The target is copper resistance protein CopZ from Streptococcus.

Target sequence: MQQEIQLAGLSCQNCAHHVEVAFSKLPKVAQVTVNLEDSVAHVDTKEAYSQDQYQEALGPLPYKVVGLAGGK

Starting nanobody, numbered sequentially along the chain: QVQLQESGGGLVQAGGSLRLSCAASGRTDSIEYIGWFRQAPGKEREFVATVFWSNSEVVYADFVKGRFTLSRDNAKNMVYLQMNSLKPEDTAVYYCGANTRFRSFDKAEKYSYWGQGTQVTVSS

The two are predicted to dock like this:
């Protein structure tokens, strides 16, 4: 299933990579692609994760999850 | 397929308040977020605030500094921008915009649907 995560605070090329790595650590996530221009992560996952779970996966990174779509 | 109409603009003295409204119609079930932007003469549209539909999260531009509050009325497909402690530099045409997909929520060029705008004028 597909989820889209809208992020705030992404400002550089390494930001997209940090998000991809962070969200890929979630056990049911199969693939993560981040569009830096739109600040959106596209996640292919076996089970839907919540906004709080995505925020926690970012840990100390300075990015905020501000929106979540998909996952049904 | 989404139509937006702003209202509530007008003339107000510095320190005053206004409440802007954005009415959404059409395919409102597809809206992901609605944002407010403003445009002063000779300037580009500047991000003010955006509210996300799924969780009612709001993001504000830094210049707002708690003076503006963005809220929504889900039952009426309405978004309200309460503007307090208004300053002459807040004078602009205020636009509401909407997207039905996530894009950059703070960049005007990424919004697909716009209202016609409402003038806010703050006199000193």
């Amino acid at each position: 299933m597909q989820q889209e995560i809208q992020l705030a605070g992404l400002s550089c090329q390494n930001c997209a990579h940090h998000v991809e790595v962070a969200f890929s650590k979630l056990p049911k996530v199969a693939q993560v692609t981040v569009n830096l221009e739109d600040s959106v992560a596209h996640v292919d996952t076996k089970e839907a994760y919540s906004q709080d779970q995505y925020q926690e996966a970012l840990g100390p990174l300075p990015y905020k999850v501000v929106g979540l779509a998909g996952g049904k | 397929q989404v139509q937006l109409q702003e209202s509530g603009g007008g003339l107000v003295q510095a320190g005053g308040s206004l409440r802007l409204s954005c009415a959404a119609s059409g395919r409102t079930d597809s809206i992901e977020y609605i944002g407010w932007f403003r445009q002063a003469p000779g300037k580009e549209r500047e991000f003010v605030a955006t509210v996300f539909w799924s969780n009612s999260e709001v993001v504000y531009a830094d210049f707002v500094k708690g003076r503006f509050t963005l809220s929504r009325d889900n039952a009426k497909n309405m978004v309200y921008l309460q503007m307090n402690s208004l300053k002459p530099e807040d004078t602009a045409v205020y636009y509401c915009g909407a997207n039905t997909r996530f894009r950059s929520f703070d960049k005007a060029e990424k919004y697909s649907y716009w209202g016609q705008g409402t003038q806010v004028t703050v006199s000193s």

None of these binders has been made or tested, and every structure and binding effect described here is a computed prediction.

## Candidate 1: F105P

Q: What happens when proline replaces the binder's Phe105, in CDR3?

A: F105P ranks worse than the starting design, which remains the incumbent. Proline removes an aromatic ring and constrains the backbone, but neither design has a reliably modelled binding position, so contacts cannot explain the result.

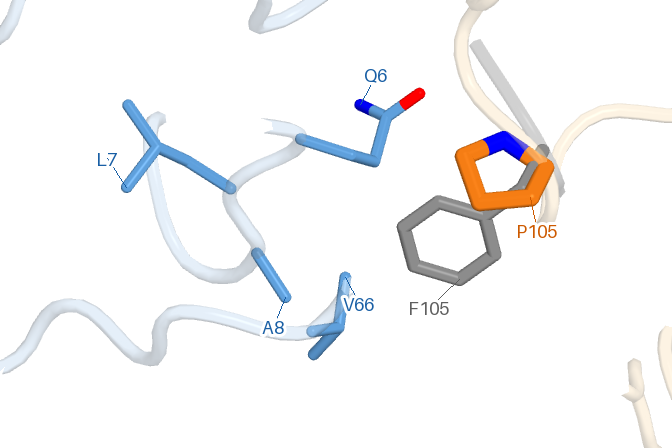
F105P near target Gln6, Leu7, Ala8 and Val66, with the old side chain gray, the new one orange and target residues blue. The close-ups each come from a single predicted structure, whose polar contacts are dashed; only those that persist from model to model count as bonds in the text.

## Candidate 2: E57Y

Q: How does tyrosine compare with Glu57 in the binder's CDR2?

A: E57Y leaves predicted affinity about the same and is not kept. It trades a negative charge for an aromatic ring, with the binder's placement uncertain either way.

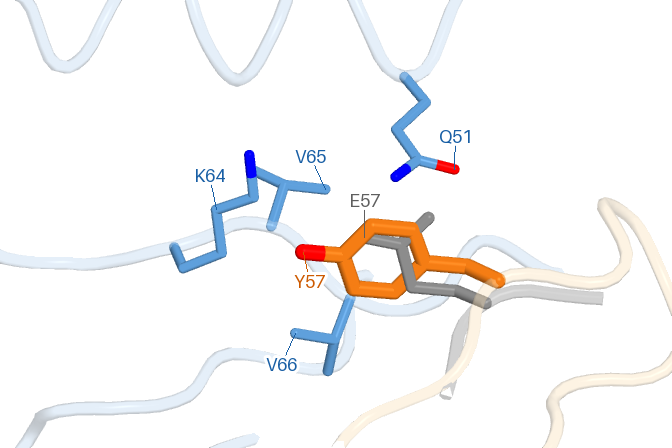
E57Y with target Gln51, Lys64, Val65 and Val66.

## Candidate 3: F102R

Q: What does arginine do in place of the binder's Phe102, in CDR3?

A: Predicted binding is weaker with F102R, so the incumbent stays. A hydrophobic ring becomes a flexible, charged side chain, though there are no dependable contacts to compare.

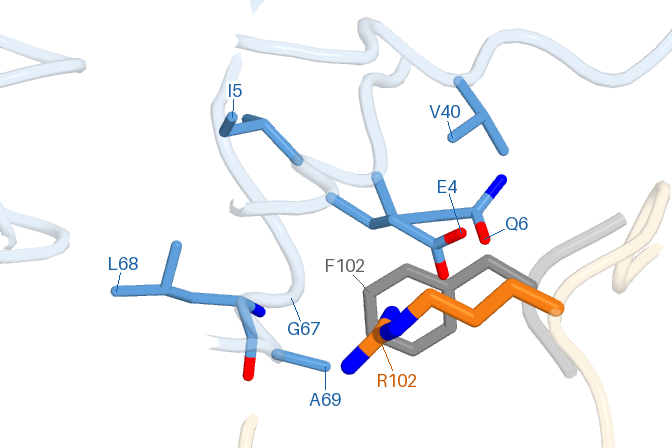
F102R among target residues including Glu4, Gln6, Val40 and Leu68.

## Candidate 4: F52Y

Q: Does adding a hydroxyl to the binder's Phe52, in CDR2, matter?

A: F52Y is predicted to be tolerated, ranking about level with the incumbent, and is set aside. The ring is preserved, and the way the proteins meet remains unresolved.

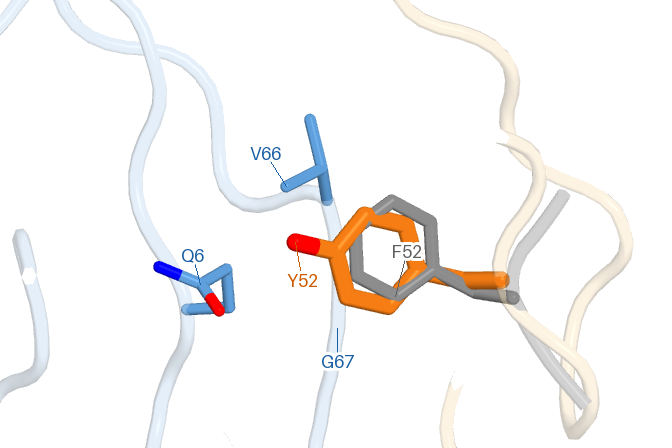
F52Y beside target Gln6, Val66 and Gly67.

## Candidate 5: F102Y

Q: How does the same addition fare at the binder's Phe102?

A: F102Y is expected to be a weaker binder and is dropped. Tyrosine keeps the ring but adds a polar tip. Without a trustworthy complex, the cause is unclear.

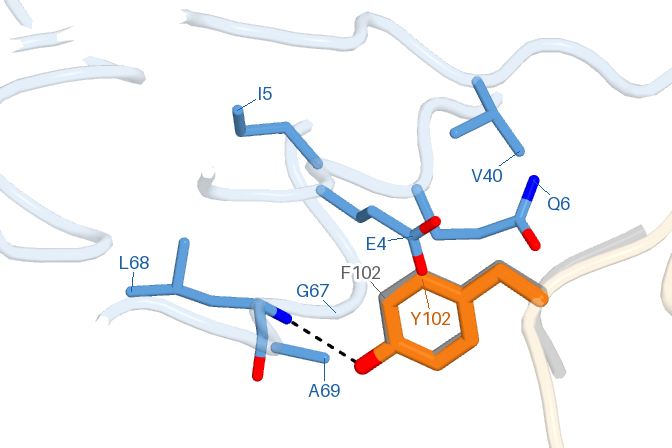
F102Y with target residues including Glu4, Val40, Leu68 and Ala69.

## Candidate 6: K107Y

Q: What follows from replacing the binder's Lys107, in CDR3, with tyrosine?

A: Predicted affinity decreases with K107Y, and lysine stays. A positive charge is removed, but neither model is certain enough to show whether it had a partner.

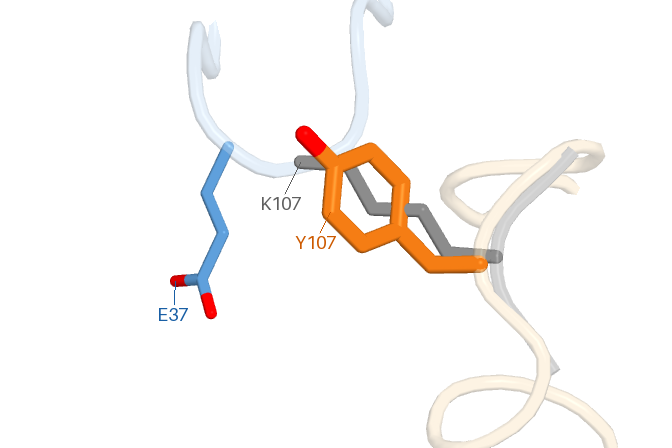
K107Y and target Glu37.

## Candidate 7: F52R

Q: How does the binder's position 52 respond to arginine?

A: F52R ranks worse and is discarded. Since tyrosine is tolerated here, the position may prefer a ring to a charge, although no reliable contacts support that inference.

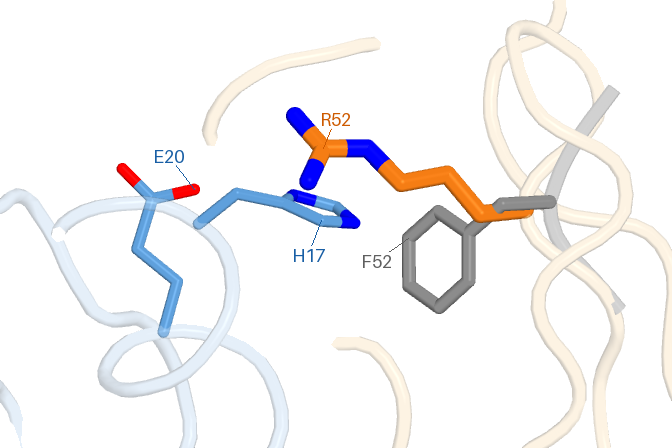
F52R near target His17 and Glu20, with the old binder laid onto the new pose.

## Candidate 8: F102I

Q: What is the effect of isoleucine at the binder's position 102?

A: F102I is predicted to be damaging, leaving the incumbent in place. Isoleucine is hydrophobic too, but smaller and branched. Shape may matter, though the binding geometry is still undetermined.

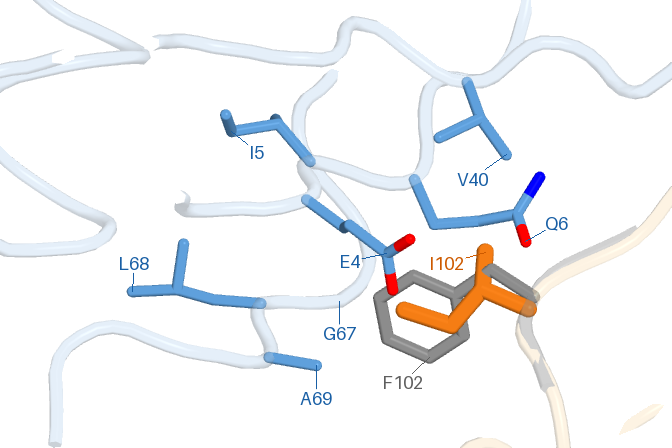
F102I among target residues including Ile5, Val40, Gly67 and Leu68.

## Candidate 9: N55M

Q: What changes when the binder's Asn55, in CDR2, becomes methionine?

A: With N55M, predicted binding is essentially unchanged, and asparagine is retained. Swapping a polar amide for a longer, nonpolar side chain leaves the docking just as uncertain.

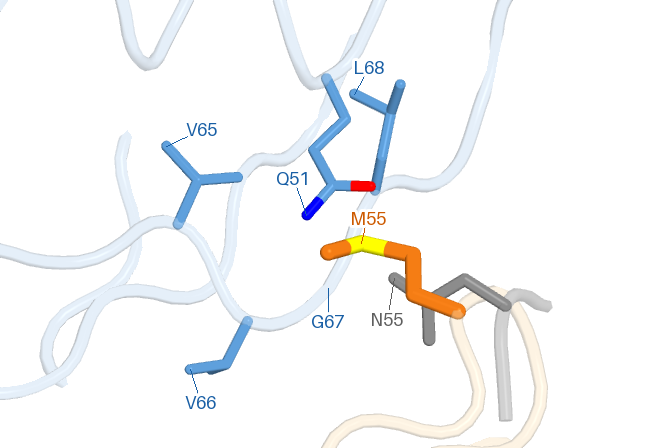
N55M with target Gln51 and Val65 through Leu68.

## Candidate 10: S104A

Q: What does removing the hydroxyl from the binder's Ser104, in CDR3, do?

A: S104A is expected to be a stronger binder and becomes the incumbent. The complex is now modelled with confidence, and the backbone of Ala104 hydrogen-bonds to Asp38 in a target loop.

Serine has the same backbone groups, so the benefit is probably indirect. Alanine may favor a suitable CDR3 shape, or fit where a hydroxyl would be awkward.

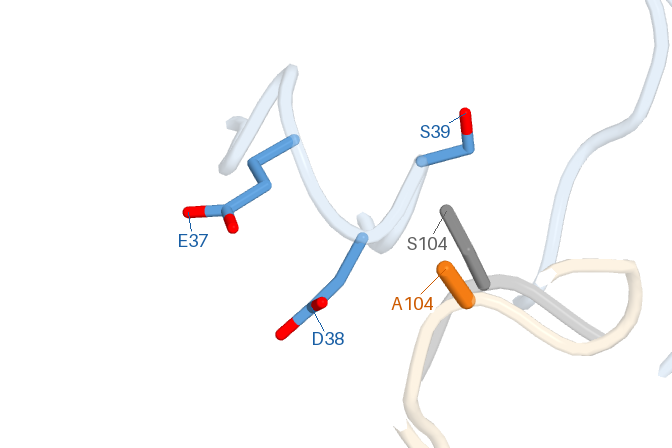
S104A beside target Glu37, Asp38 and Ser39.

## Candidate 11: F102I

Q: How does isoleucine at binder position 102 fare with Ala104 present?

A: F102I ranks far worse than the incumbent and is not adopted. Phe102 nestles against target Glu4, Ile5, Gln6, Val40, Gly67, Leu68 and Ala69, mostly strand residues. With isoleucine, the binder no longer has a well-defined placement.

Phenylalanine's broad, flat ring probably anchors the interface. Arginine, tyrosine and isoleucine all ranked worse in the starting design, consistent with a site that prefers both this shape and a wholly nonpolar side chain.

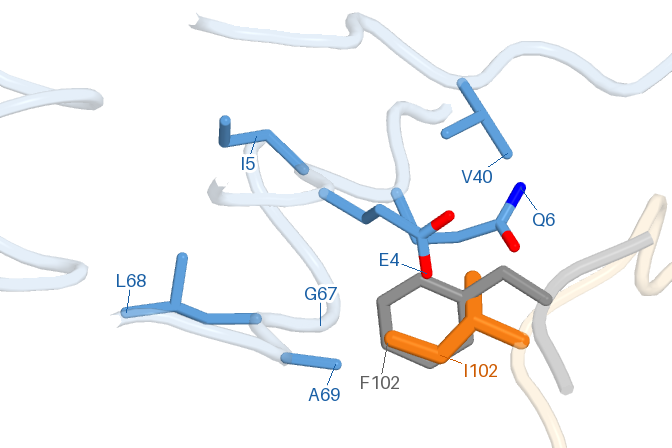
F102I in the Ala104 design, with target Glu4 through Gln6, Val40 and Gly67 through Ala69.

## Candidate 12: Y33K

Q: What happens if the binder's Tyr33, in CDR1, becomes lysine?

A: Predicted affinity decreases sharply with Y33K, so tyrosine stays. Tyr33 only grazes target Gln6, yet the lysine version cannot be placed reliably on CopZ. So light a contact does not explain the loss. The ring may instead support neighboring binder loops.

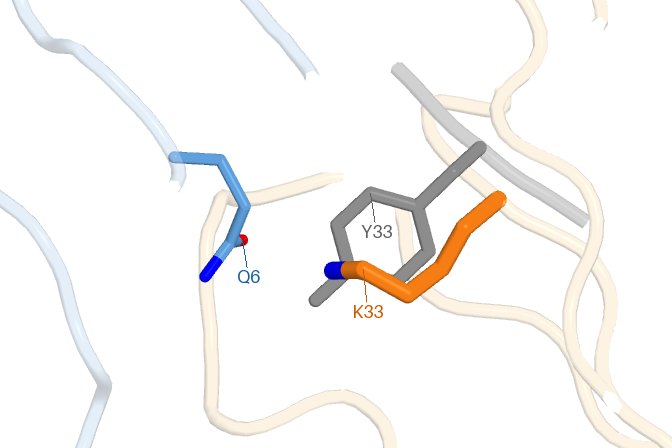
Y33K and target Gln6.

## Candidate 13: S54L

Q: How does leucine compare with the binder's Ser54, in CDR2?

A: S54L is predicted to be advantageous and joins S104A in the incumbent. Serine merely brushes target Leu68, whereas leucine rests against Val66 and Gly67 on a strand and Gln51 in a helix. Its larger nonpolar side chain plausibly covers surface that serine leaves open.

Other contacts shift too. The backbone of binder Arg103 gains a hydrogen bond to target Gln6. Meanwhile, binder Phe52 loses its packing with Gln6, and binder Val59 its packing with Val66. The hydrogen bond from binder Asn55 to the Val66 backbone also goes. The gain may reflect this whole rearrangement.

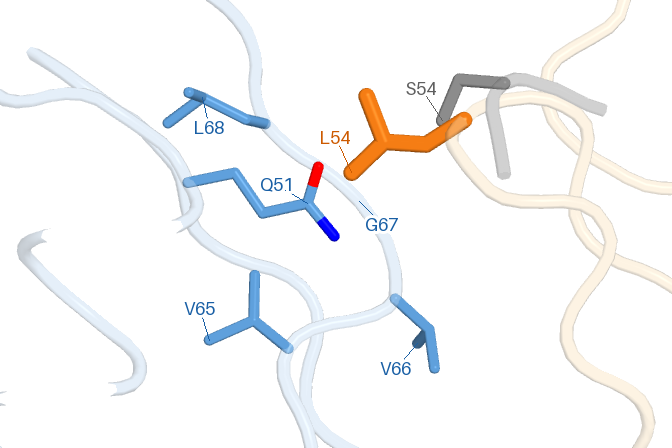
S54L with target Gln51 and Val65 through Leu68, with the old binder laid onto the new pose.

## Candidate 14: E57Y

Q: What does tyrosine at binder position 57 do alongside Leu54 and Ala104?

A: Predicted binding is much stronger with E57Y, making this the new incumbent. Glu57 lies against target Lys64 and Val66 and forms a salt bridge with the lysine. Tyr57 gives up that bridge but keeps both neighbors.

The ring probably covers valine and the hydrocarbon stem of lysine better, while an exposed salt bridge can be worth little in water. The same mutation made no clear difference in the starting design, suggesting that it needs an established interface to help.

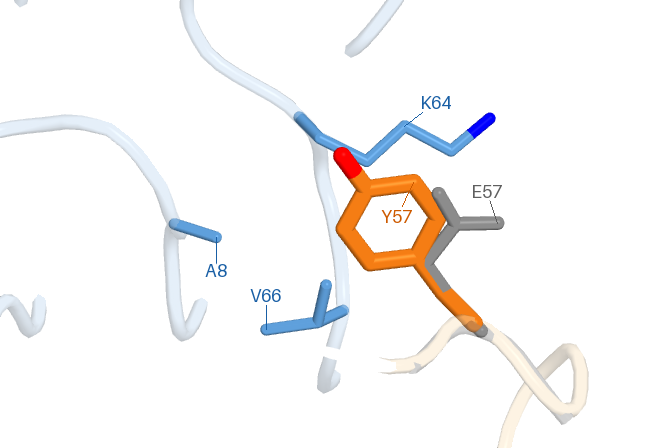
E57Y in the Leu54 and Ala104 design, with target Ala8, Lys64 and Val66.

## Candidate 15: F105Q

Q: What is the result of glutamine at the binder's position 105?

A: F105Q is expected to be a far weaker binder and is left behind. Phe105 sits snugly against Gln6 and Ala8 on a target strand, while glutamine only skims Gln6, Leu7, Ala8 and Val66. A flexible, polar side chain seems a poor substitute for firm ring packing. Proline, which also removes the ring, ranked worse earlier.

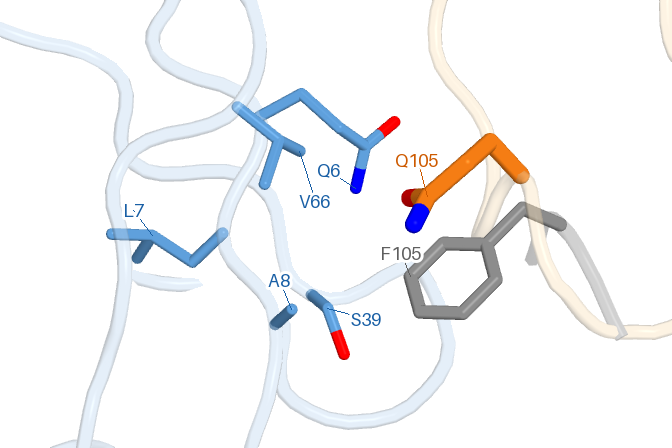
F105Q with target Gln6, Leu7, Ala8, Ser39 and Val66.

## Candidate 16: Y33N

Q: How does asparagine do in place of the binder's Tyr33?

A: Y33N ranks worse, and the incumbent stands. The light touch on target Gln6 disappears, and binder Arg103 stops packing against target Asp38. That indirect effect, together with the lysine result, suggests that Tyr33 helps hold CDR3 in position.

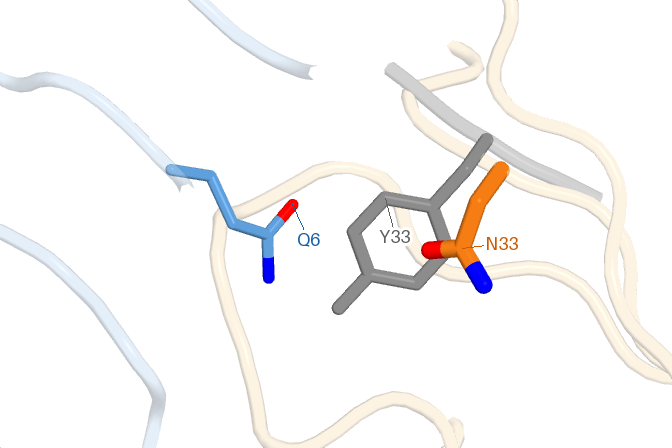
Y33N and target Gln6.

## The overall best design

Candidate 14 is the best design, carrying S54L, E57Y and S104A. It ranks far better than the start and has a confidently predicted interface.

Its sequence: QVQLQESGGGLVQAGGSLRLSCAASGRTDSIEYIGWFRQAPGKEREFVATVFWLNSYVVYADFVKGRFTLSRDNAKNMVYLQMNSLKPEDTAVYYCGANTRFRAFDKAEKYSYWGQGTQVTVSS

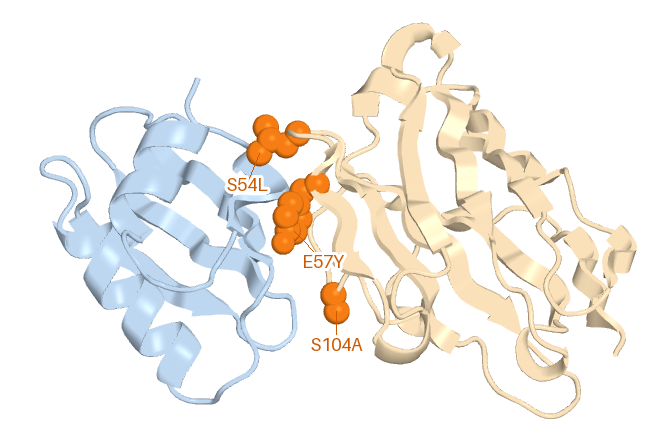
The whole final complex, with CopZ pale blue, the binder pale orange and the side chains that differ from the start as orange spheres.

## What CopZ wants from a binder

The predictions favor aromatic and nonpolar side chains laid across the target's strands. In CDR3, Phe102 covers target Glu4, Gln6, Val40 and Gly67 through Ala69, while Phe105 covers Gln6 and Ala8. In CDR2, Phe52, Leu54 and Tyr57 gather around target Val66, with leucine also reaching Gln51 and Gly67, and tyrosine reaching Lys64.

Polar links complete the modelled interface. The backbones of binder Arg103 and Ala104 hydrogen-bond to target Gln6 and Asp38 respectively, and alanine is favored over serine at 104. Binder Asn55 bonds to the backbone of target Val65, and binder Lys110 forms a salt bridge with target Glu37.

The predictions argue against replacing the binder's Phe102, even with tyrosine, or removing the rings at 33 and 105. On less certain structural evidence, they also disfavor arginine at 52 and tyrosine at 107. At binder position 57, with Leu54 and Ala104 in place, they favor aromatic packing over the salt bridge to target Lys64.